Interviewer: The target is the Tox-PL-2 domain-containing protein from Flavihumibacter sp. CACIAM 22H1, or possibly one domain of it: MPDGRDVSKIVKGAGGEVRIFEINIGKNGLIGTPTKQLADNGMHRYVEVSIGNEVRIYDNFHPDGILKNDYIKEIGGIINGRIIEGEELIKSAKLIK

The starting design is a 73-residue minibinder: MEREWDDAEEIEEAFRELLNGPNVSPAAVTAQLERLAKALSRMKLSKKKRRRLFLLYMRVLKKRRRARRRAAA

The two are predicted to dock like this:
Amino acid sequence: MPDGRDVSKIVKGAGGEVRIFEINIGKNGLIGTPTKQLADNGMHRYVEVSIGNEVRIYDNFHPDGILKNDYIKEIGGIINGRIIEGEELIKSAKLIK
Amino acid sequence: MEREWDDAEEIEEAFRELLNGPNVSPAAVTAQLERLAKALSRMKLSKKKRRRLFLLYMRVLKKRRRARRRAAA
């Protein structure tokens, strides 16, 4: 929260938006990329920064930001044996601020 | 105890065969990946071993995305 406040001021000064989302696919859910497990409890938070037509995602594995469409292609998960791809993960994410 | 460890090694080999083997149709990959995802979700595994198998799962998922593009072309 403290880190997001400073970034939020800079982004809003440039005419953009900062939003914080949380993915929650359920207890024991796994979320990750091919190189990093992001969650083993089904919960993962990320920051969405949009300026103009460009939307970037920031999380602990992407501190410099990644285009949202690229993030969707990398991320995936499992819950109760069900394959979950990045589009569903992002669609299910809830705005927490 | 032996059965759990044998099952985990068998699953790891199955993931590696999907990852390193010849390209197969996306439907065949999906069917096998669904079986492996169920096994991964239901098995009693250490946190470290589950993470290792999950990363293999994610690499196969990435390979499936590539195969889907080729099948659609």

How does it sit?

Designer: Every structure and outcome here is computed, and nothing is measured. The binder lays its second and third helices across target strands and loops. From helix 2, Ala37 rests on target Ile78 and Gly81, and Ser41 hydrogen-bonds to that glycine's backbone. From helix 3, Phe54, Tyr57 and Met58 cover the target around Leu30 to Pro34 and Gly76 to Ile78. Basic side chains pair with target Asp40 and Glu85. Each round is compared with the parent, the best design so far.

Interviewer: Say whether E34Q, L40M and K62L raise predicted binding.

Designer: They don't; it is about flat, so the parent stays. Gln34 trades packing on target Ile83 for a hydrogen bond to the Gly81 backbone. Met40 only grazes the target, as leucine does, and Leu62 takes over lysine's contact with target Pro34.

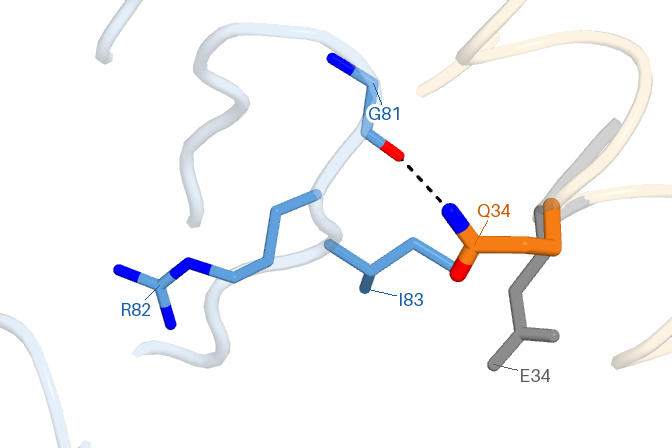
E34Q near target Gly81, Arg82 and Ile83, with the old side chain gray, the new one orange and target residues blue. Dashes in these pictures mark polar contacts in a single prediction; the text follows the consensus of the predictions, so the two can differ.

Interviewer: Is A37L with F54N and Y57H a gain in predicted affinity?

Designer: No, it falls sharply, and the binder has no reliable placement. In the parent, Phe54 spans target Leu30, Ile31, Gly32, Gln37, Gly77 and Ile78, while Tyr57 lies on Ile78 and Ile83. Smaller, more polar side chains probably cover this greasy surface poorly, though Leu37 could also crowd it.

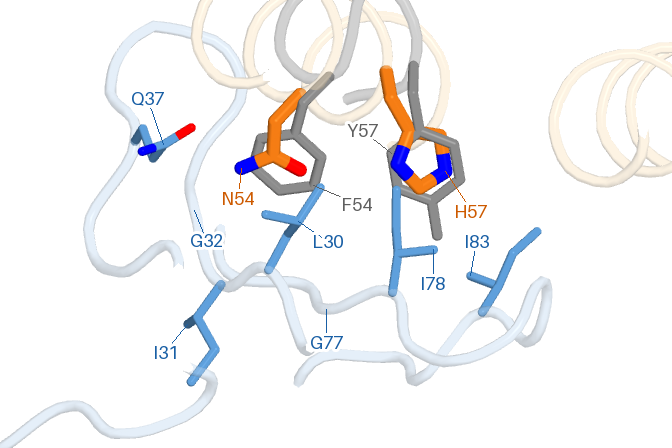
F54N and Y57H with target Leu30, Gly32, Gln37, Ile78 and Ile83.

Interviewer: Is the Q32T, L36G variant a stronger binder in the model?

Designer: Yes, stronger, and it becomes the parent. Neither helix 2 position touches the target steadily, before or after, so the contacts don't explain the gain. A change in how the helix sits is one possibility.

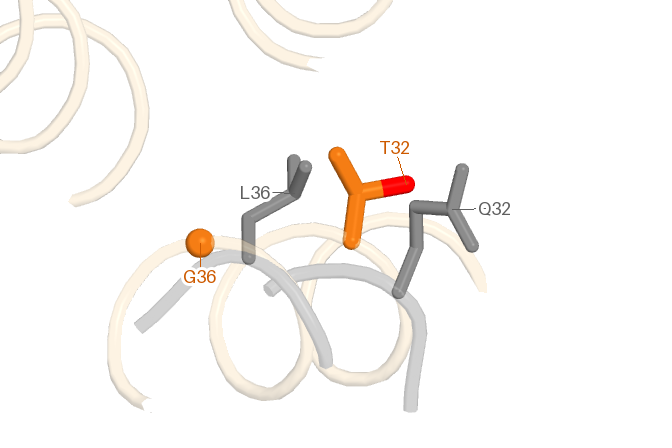
Q32T and L36G, with no target residue near enough to draw.

Interviewer: Against that parent, do L33W and L55H improve predicted binding?

Designer: No, it declines steeply, with no trustworthy arrangement of the complex. The parent's Leu33 touches target Ile83, and its Leu55 lies against target Thr35 and Lys36. Tryptophan may be too bulky for the first site, or histidine too polar for the second.

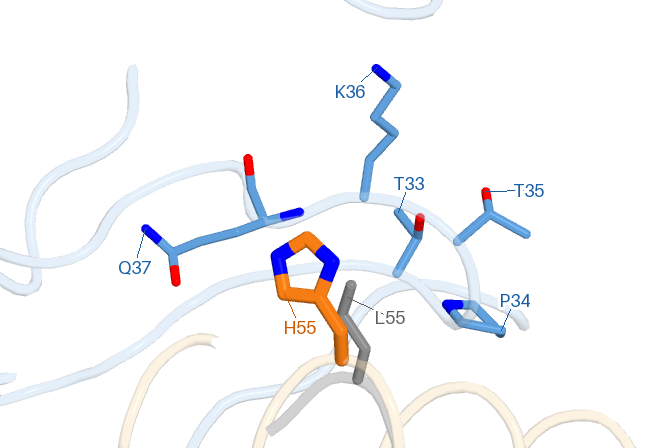
L55H beside target Pro34, Thr35 and Lys36.

Interviewer: Gain, loss or no change from L33W with F54I?

Designer: A large predicted loss, and the binder's position is again uncertain. Branched isoleucine probably cannot imitate the flat Phe54 ring over target Gly32 and Gly77. But L33W is shared with the previous round, so either replacement could be responsible.

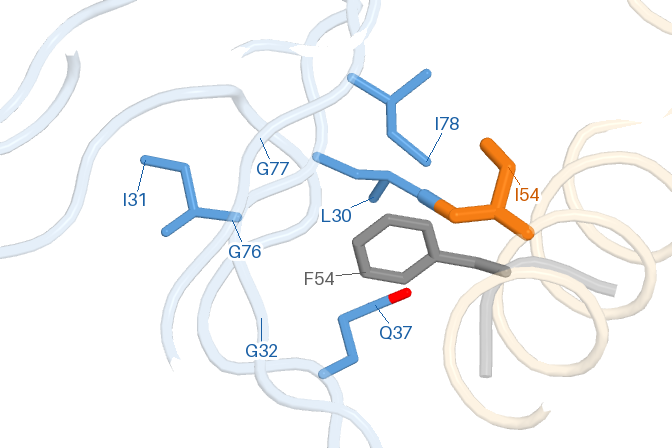
F54I with target Leu30, Gly32, Gly77 and Ile78.

Interviewer: Will the target be bound less tightly after L40R and R42D?

Designer: Yes, far less tightly by prediction, with no dependable docking. Leu40 packs against target Ile78 in the parent, and arginine would bring a charge to that nonpolar contact. Arg42 has no steady target partner, though reversing its charge might matter indirectly.

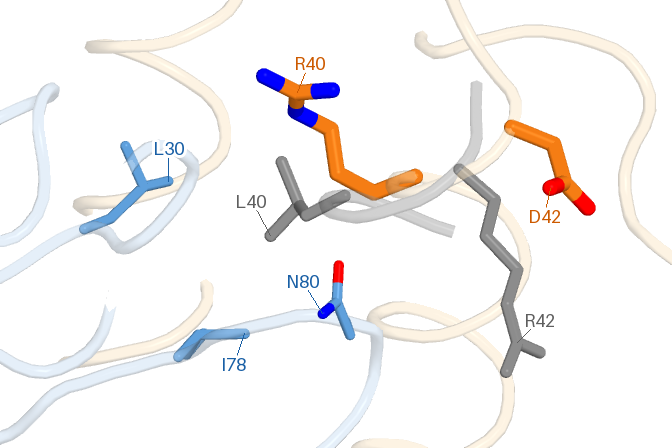
L40R and R42D near target Leu30, Ile78 and Asn80.

Interviewer: Say whether A37V, F54Y and Y57R raise computed binding.

Designer: They don't; they lower it greatly, and no convincing complex emerges. All three positions pack on target Ile78 in the parent. Adding a branch, a hydroxyl and a charge around one hydrophobic side chain plausibly spoils the fit.

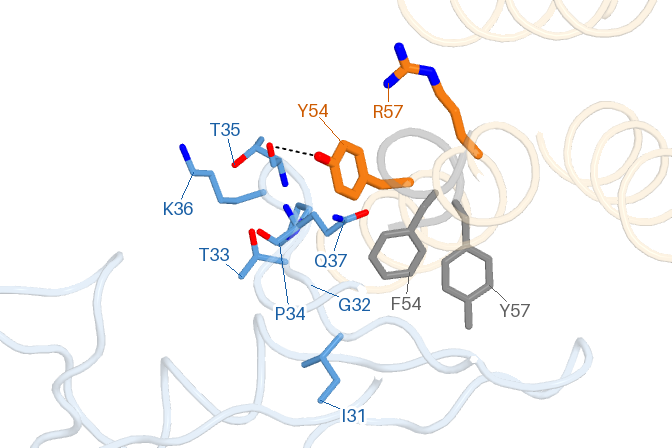
F54Y and Y57R with the target stretch from Ile31 to Gln37.

Interviewer: Do K47R, R51I and M58I amount to a gain in affinity?

Designer: No, predicted affinity is about unchanged, and the parent stays. Arg47 only brushes target Asp40, where lysine forms a salt bridge, and Ile51 scarcely reaches target Gln37. Ile58 loses target Ile75 but still covers Gly32, Thr33, Pro34 and Gly76, which suggests another sizeable hydrophobic residue can serve there.

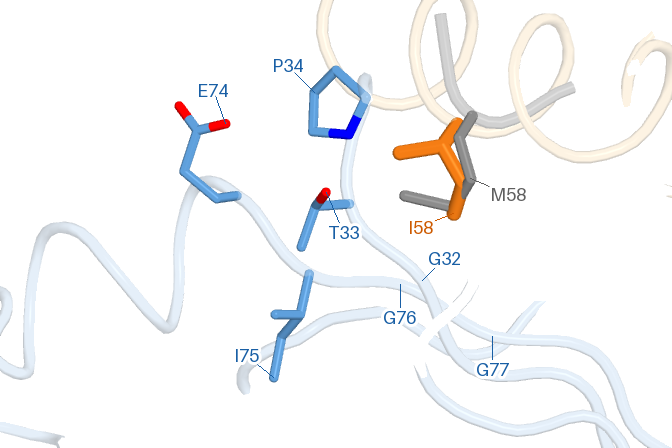
M58I with target Gly32, Thr33, Pro34 and Gly76.

Interviewer: Is the L40M, R59K variant a stronger binder?

Designer: No, it is expected to bind about as well, and isn't kept. Both replacements preserve the chemistry. Met40 still packs on target Ile78, and Lys59 stays against target Pro34, adding a hydrogen bond to its backbone without evident benefit.

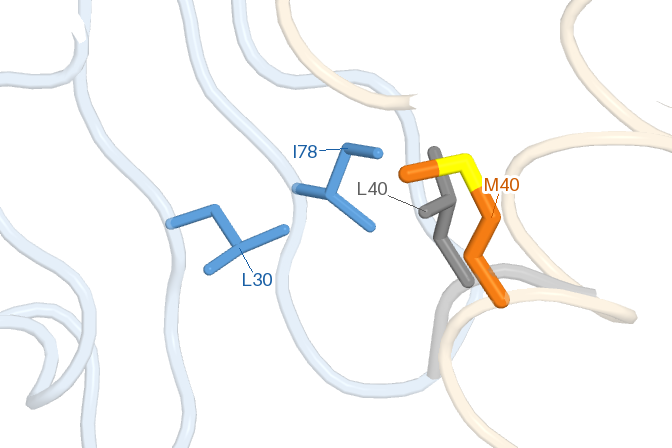
L40M beside target Leu30 and Ile78.

Interviewer: Compared with the parent, does R51Q with L55M and M58A improve binding?

Designer: No, predicted binding drops a long way. Gln51 keeps target Gln37, and Met55 adds target Pro34 to its contacts. Ala58, however, loses target Gly32, Ile75 and Gly76, and Tyr57 loses its hydrogen bond to the target Gly77 backbone. The space left by shortening Met58 is the likeliest cause, though it isn't isolated.

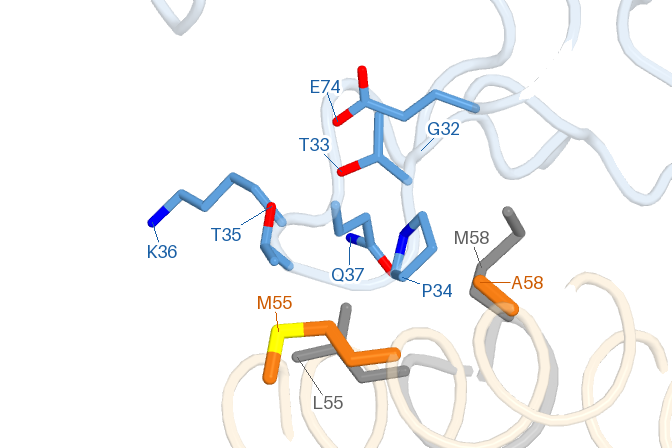
M58A and L55M with target Gly32, Thr33, Pro34, Thr35 and Lys36.

Interviewer: Gain, loss or no change from R50K and F54Y?

Designer: A heavy loss in computed binding. Lys50 packs on target Leu30 as arginine does. Tyr54 gains hydrogen bonds to the target backbone at Gly32 and Gly76, but leaves Gly77, while Tyr57 loses its own hydrogen bond and its contact with target Ile83. Accommodating the hydroxyl may displace neighboring side chains, so extra hydrogen bonds need not pay.

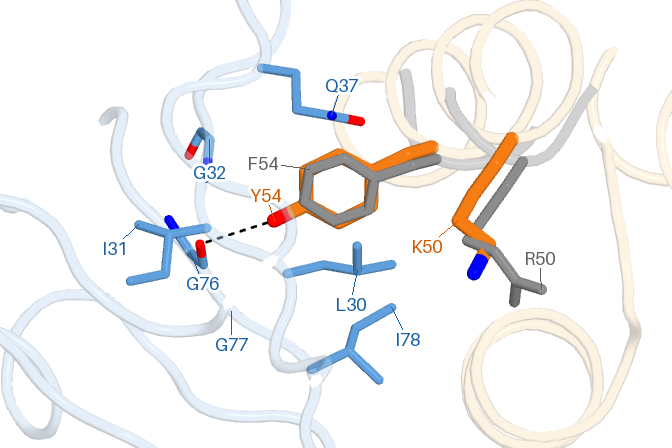
F54Y and R50K with target Leu30, Gly32, Gly76 and Gly77.

Interviewer: Will S41T and Y57W loosen the hold on the target?

Designer: No, the modelled hold is about equally tight, and the parent remains. Thr41 preserves serine's packing on target Asn80 and its hydrogen bond to Gly81. Trp57 gives up the bond to target Gly77 but packs on that residue, Ile78 and Ile83. Aromatic coverage seems to matter more here than the hydrogen bond.

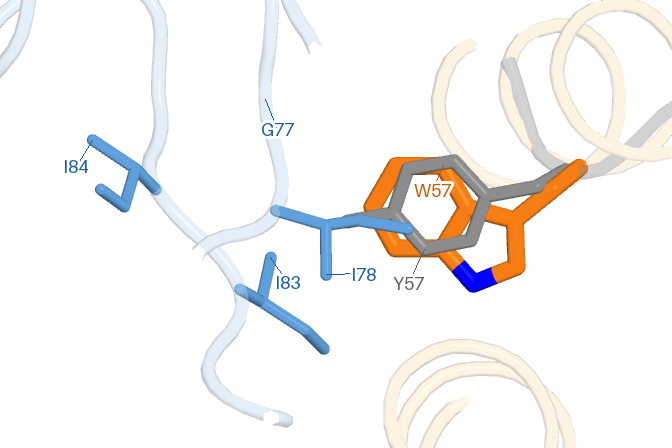
Y57W with target Gly77, Ile78 and Ile83.

Interviewer: Say whether R50I and Y57P raise predicted binding.

Designer: They don't; it plunges, and the model cannot place the binder with confidence. Proline removes the ring lying on target Ile78 and Ile83 and, lacking a backbone NH, probably disrupts helix 3. Whether Ile50 could replace arginine against target Leu30 remains open.

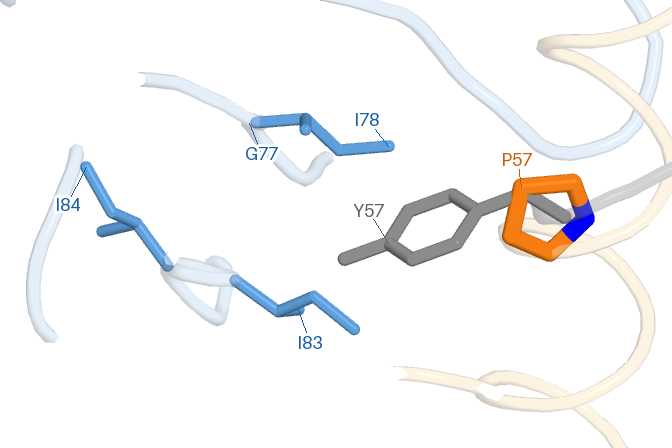
Y57P near target Gly77, Ile78 and Ile83.

Interviewer: Is G21D with K47R and Y57W a gain in affinity?

Designer: Yes, predicted affinity improves, and all three carry forward in the new parent. Arg47 maintains the salt bridge with target Asp40. Trp57 covers target Ile78 and Ile83 without tyrosine's hydrogen bond. Position 21, in a loop, has no steady target contact either way. K47R and Y57W each appear in an earlier flat round, so the contacts offer no clear explanation and no single replacement earns the credit.

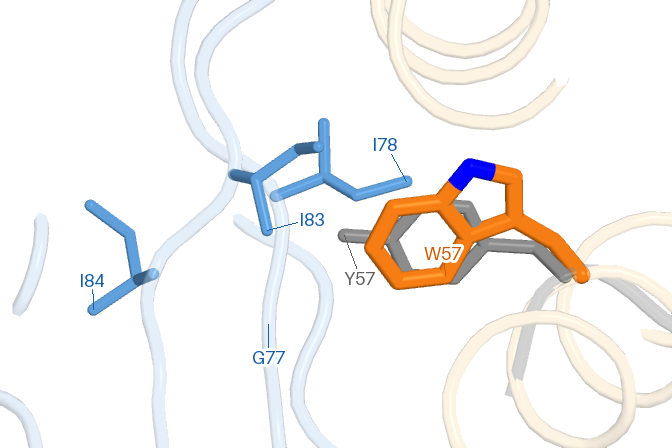
Y57W against target Ile78 and Ile83, with Gly77 and Ile84 nearby.

Interviewer: Is the K38N, L61R, K62L variant a stronger binder?

Designer: No, it is predicted to be weaker. Position 38 still just skims target Gly81, and position 62 keeps target Pro34. Leu61 hardly meets the target, whereas Arg61 pairs with its Glu85 and hydrogen-bonds to the backbone of Glu74 and Ile75. Meanwhile the binder's Arg65 loses its bond to Ile75, so the two arginines may be competing.

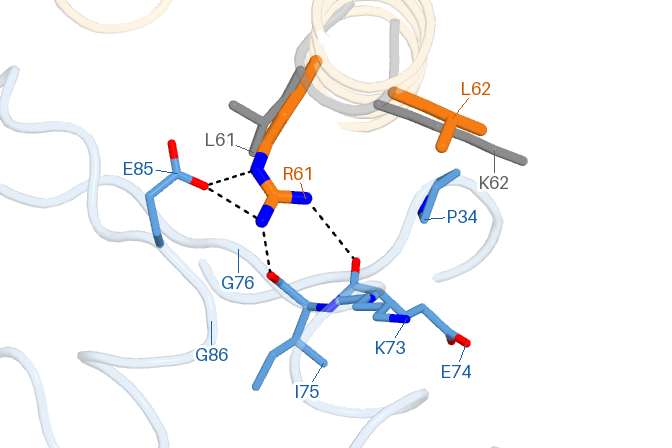
L61R and K62L with target Pro34, Glu74, Ile75 and Glu85.

Interviewer: Relative to the parent, is binding improved by L55P and L61R?

Designer: No, computed binding declines. Pro55 retains target Thr35 and Lys36, but may strain the helix. Arg61 again pairs with target Glu85, now bonding to the Lys73 and Ile75 backbone, and Arg65 again loses Ile75. That fits competition, although L61R never appears alone.

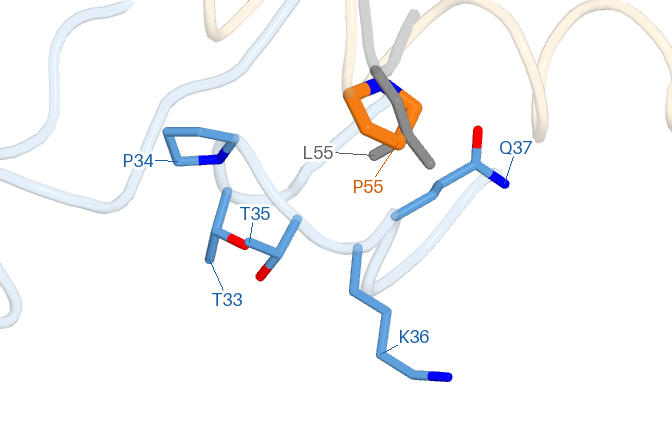
L55P beside target Pro34, Thr35 and Lys36.

Interviewer: Gain, loss or no change from W57L and M58Y?

Designer: A large predicted loss, leaving the binding geometry unresolved. Leucine offers less surface than tryptophan to target Ile78 and Ile83. A rigid tyrosine may also fit badly where flexible Met58 lies between target Pro34 and Gly76.

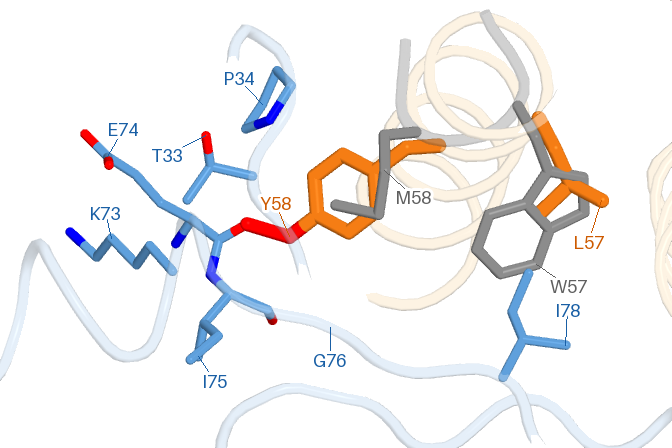
M58Y and W57L with target Thr33, Pro34, Gly76 and Ile78.

Interviewer: Will the target be bound less tightly after L33I, F54L and K62G?

Designer: Yes, less tightly in the prediction. Ile33 makes fuller contact with target Ile83, but Gly62 has no side chain to meet target Pro34. Leu54 keeps only target Leu30 and Gln37, losing Ile31, Gly32 and Ile78. Hydrophobicity alone seems insufficient without the ring's reach, though the glycine may share the blame.

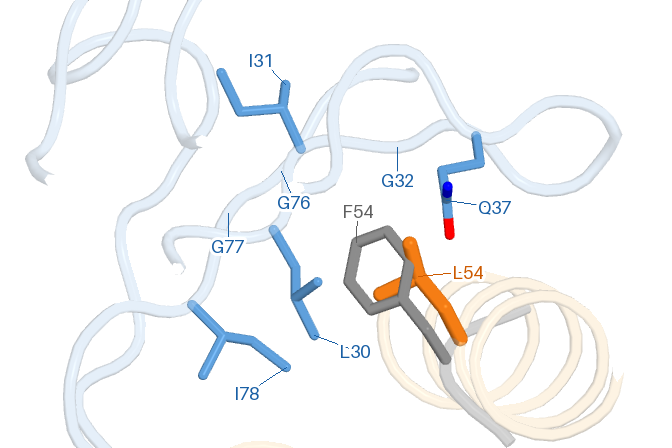
F54L with target Leu30, Ile31, Gly32, Gln37 and Ile78.

Interviewer: Say whether L40Y, R47K and R65F raise predicted binding.

Designer: They don't; they lower it severely. Tyr40 shifts from target Ile78 to Leu30, and Lys47 only grazes target Asp40. In the parent, Arg65 hydrogen-bonds to the target backbone at Lys73, Glu74 and Ile75 and pairs with Glu85. Phe65 merely rests on Lys73. Losing that polar network probably costs much, even though the binder's Arg68 picks up Glu85.

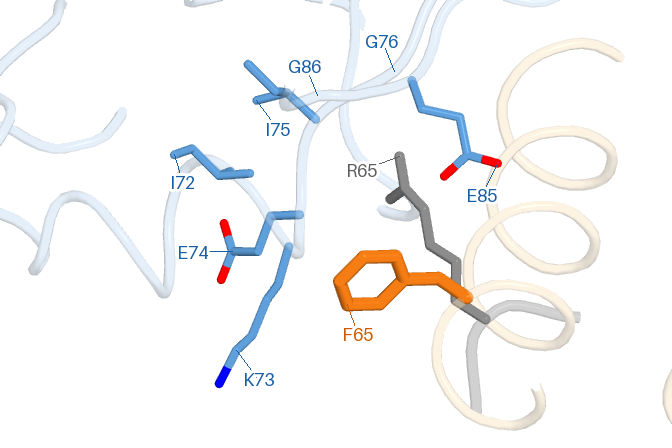
R65F with target Lys73, Glu74, Ile75 and Glu85.

Interviewer: Which design is best overall?

Designer: The one carrying G21D, Q32T, L36G, K47R and Y57W. Its predicted binding is far better than the start's, and its interface is modelled with confidence: MEREWDDAEEIEEAFRELLNDPNVSPAAVTATLERGAKALSRMKLSRKKRRRLFLLWMRVLKKRRRARRRAAA

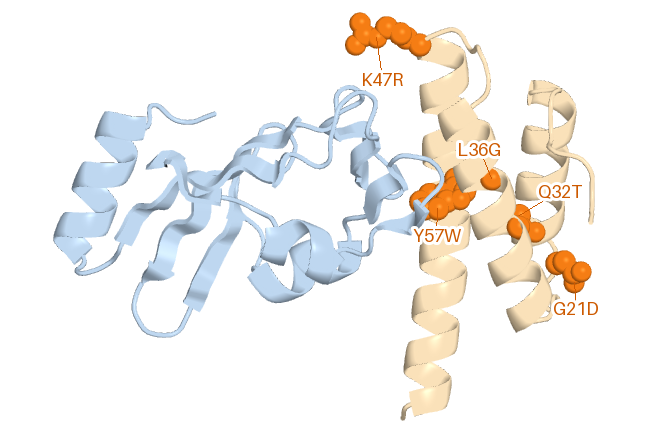
The final complex, with the target pale blue, the binder pale orange and side chains that differ from the start as orange spheres.

Interviewer: What does this target want from a binder?

Designer: The predictions favor a hydrophobic center on helix 3. That means phenylalanine at 54, spanning target Leu30 to Gly32 and Ile78; tyrosine or tryptophan at 57, over target Ile78 and Ile83; and methionine or isoleucine at 58, against target Gly32 to Pro34 and Gly76. On helix 2, they favor alanine at 37 and leucine or methionine at 40 beside target Ile78, with serine or threonine at 41 bonding to target Gly81. At the edges, they favor a basic residue at 47 for target Asp40, and arginine at 65 for Glu85 and the nearby backbone.

They disfavor variants that replace Phe54, remove the aromatic ring at 57, put alanine or tyrosine at 58, or introduce proline into helix 3. Tryptophan at 33 and arginine at 40 or 61 also look unpromising. Since the replacements come in groups, each of these preferences is an inference.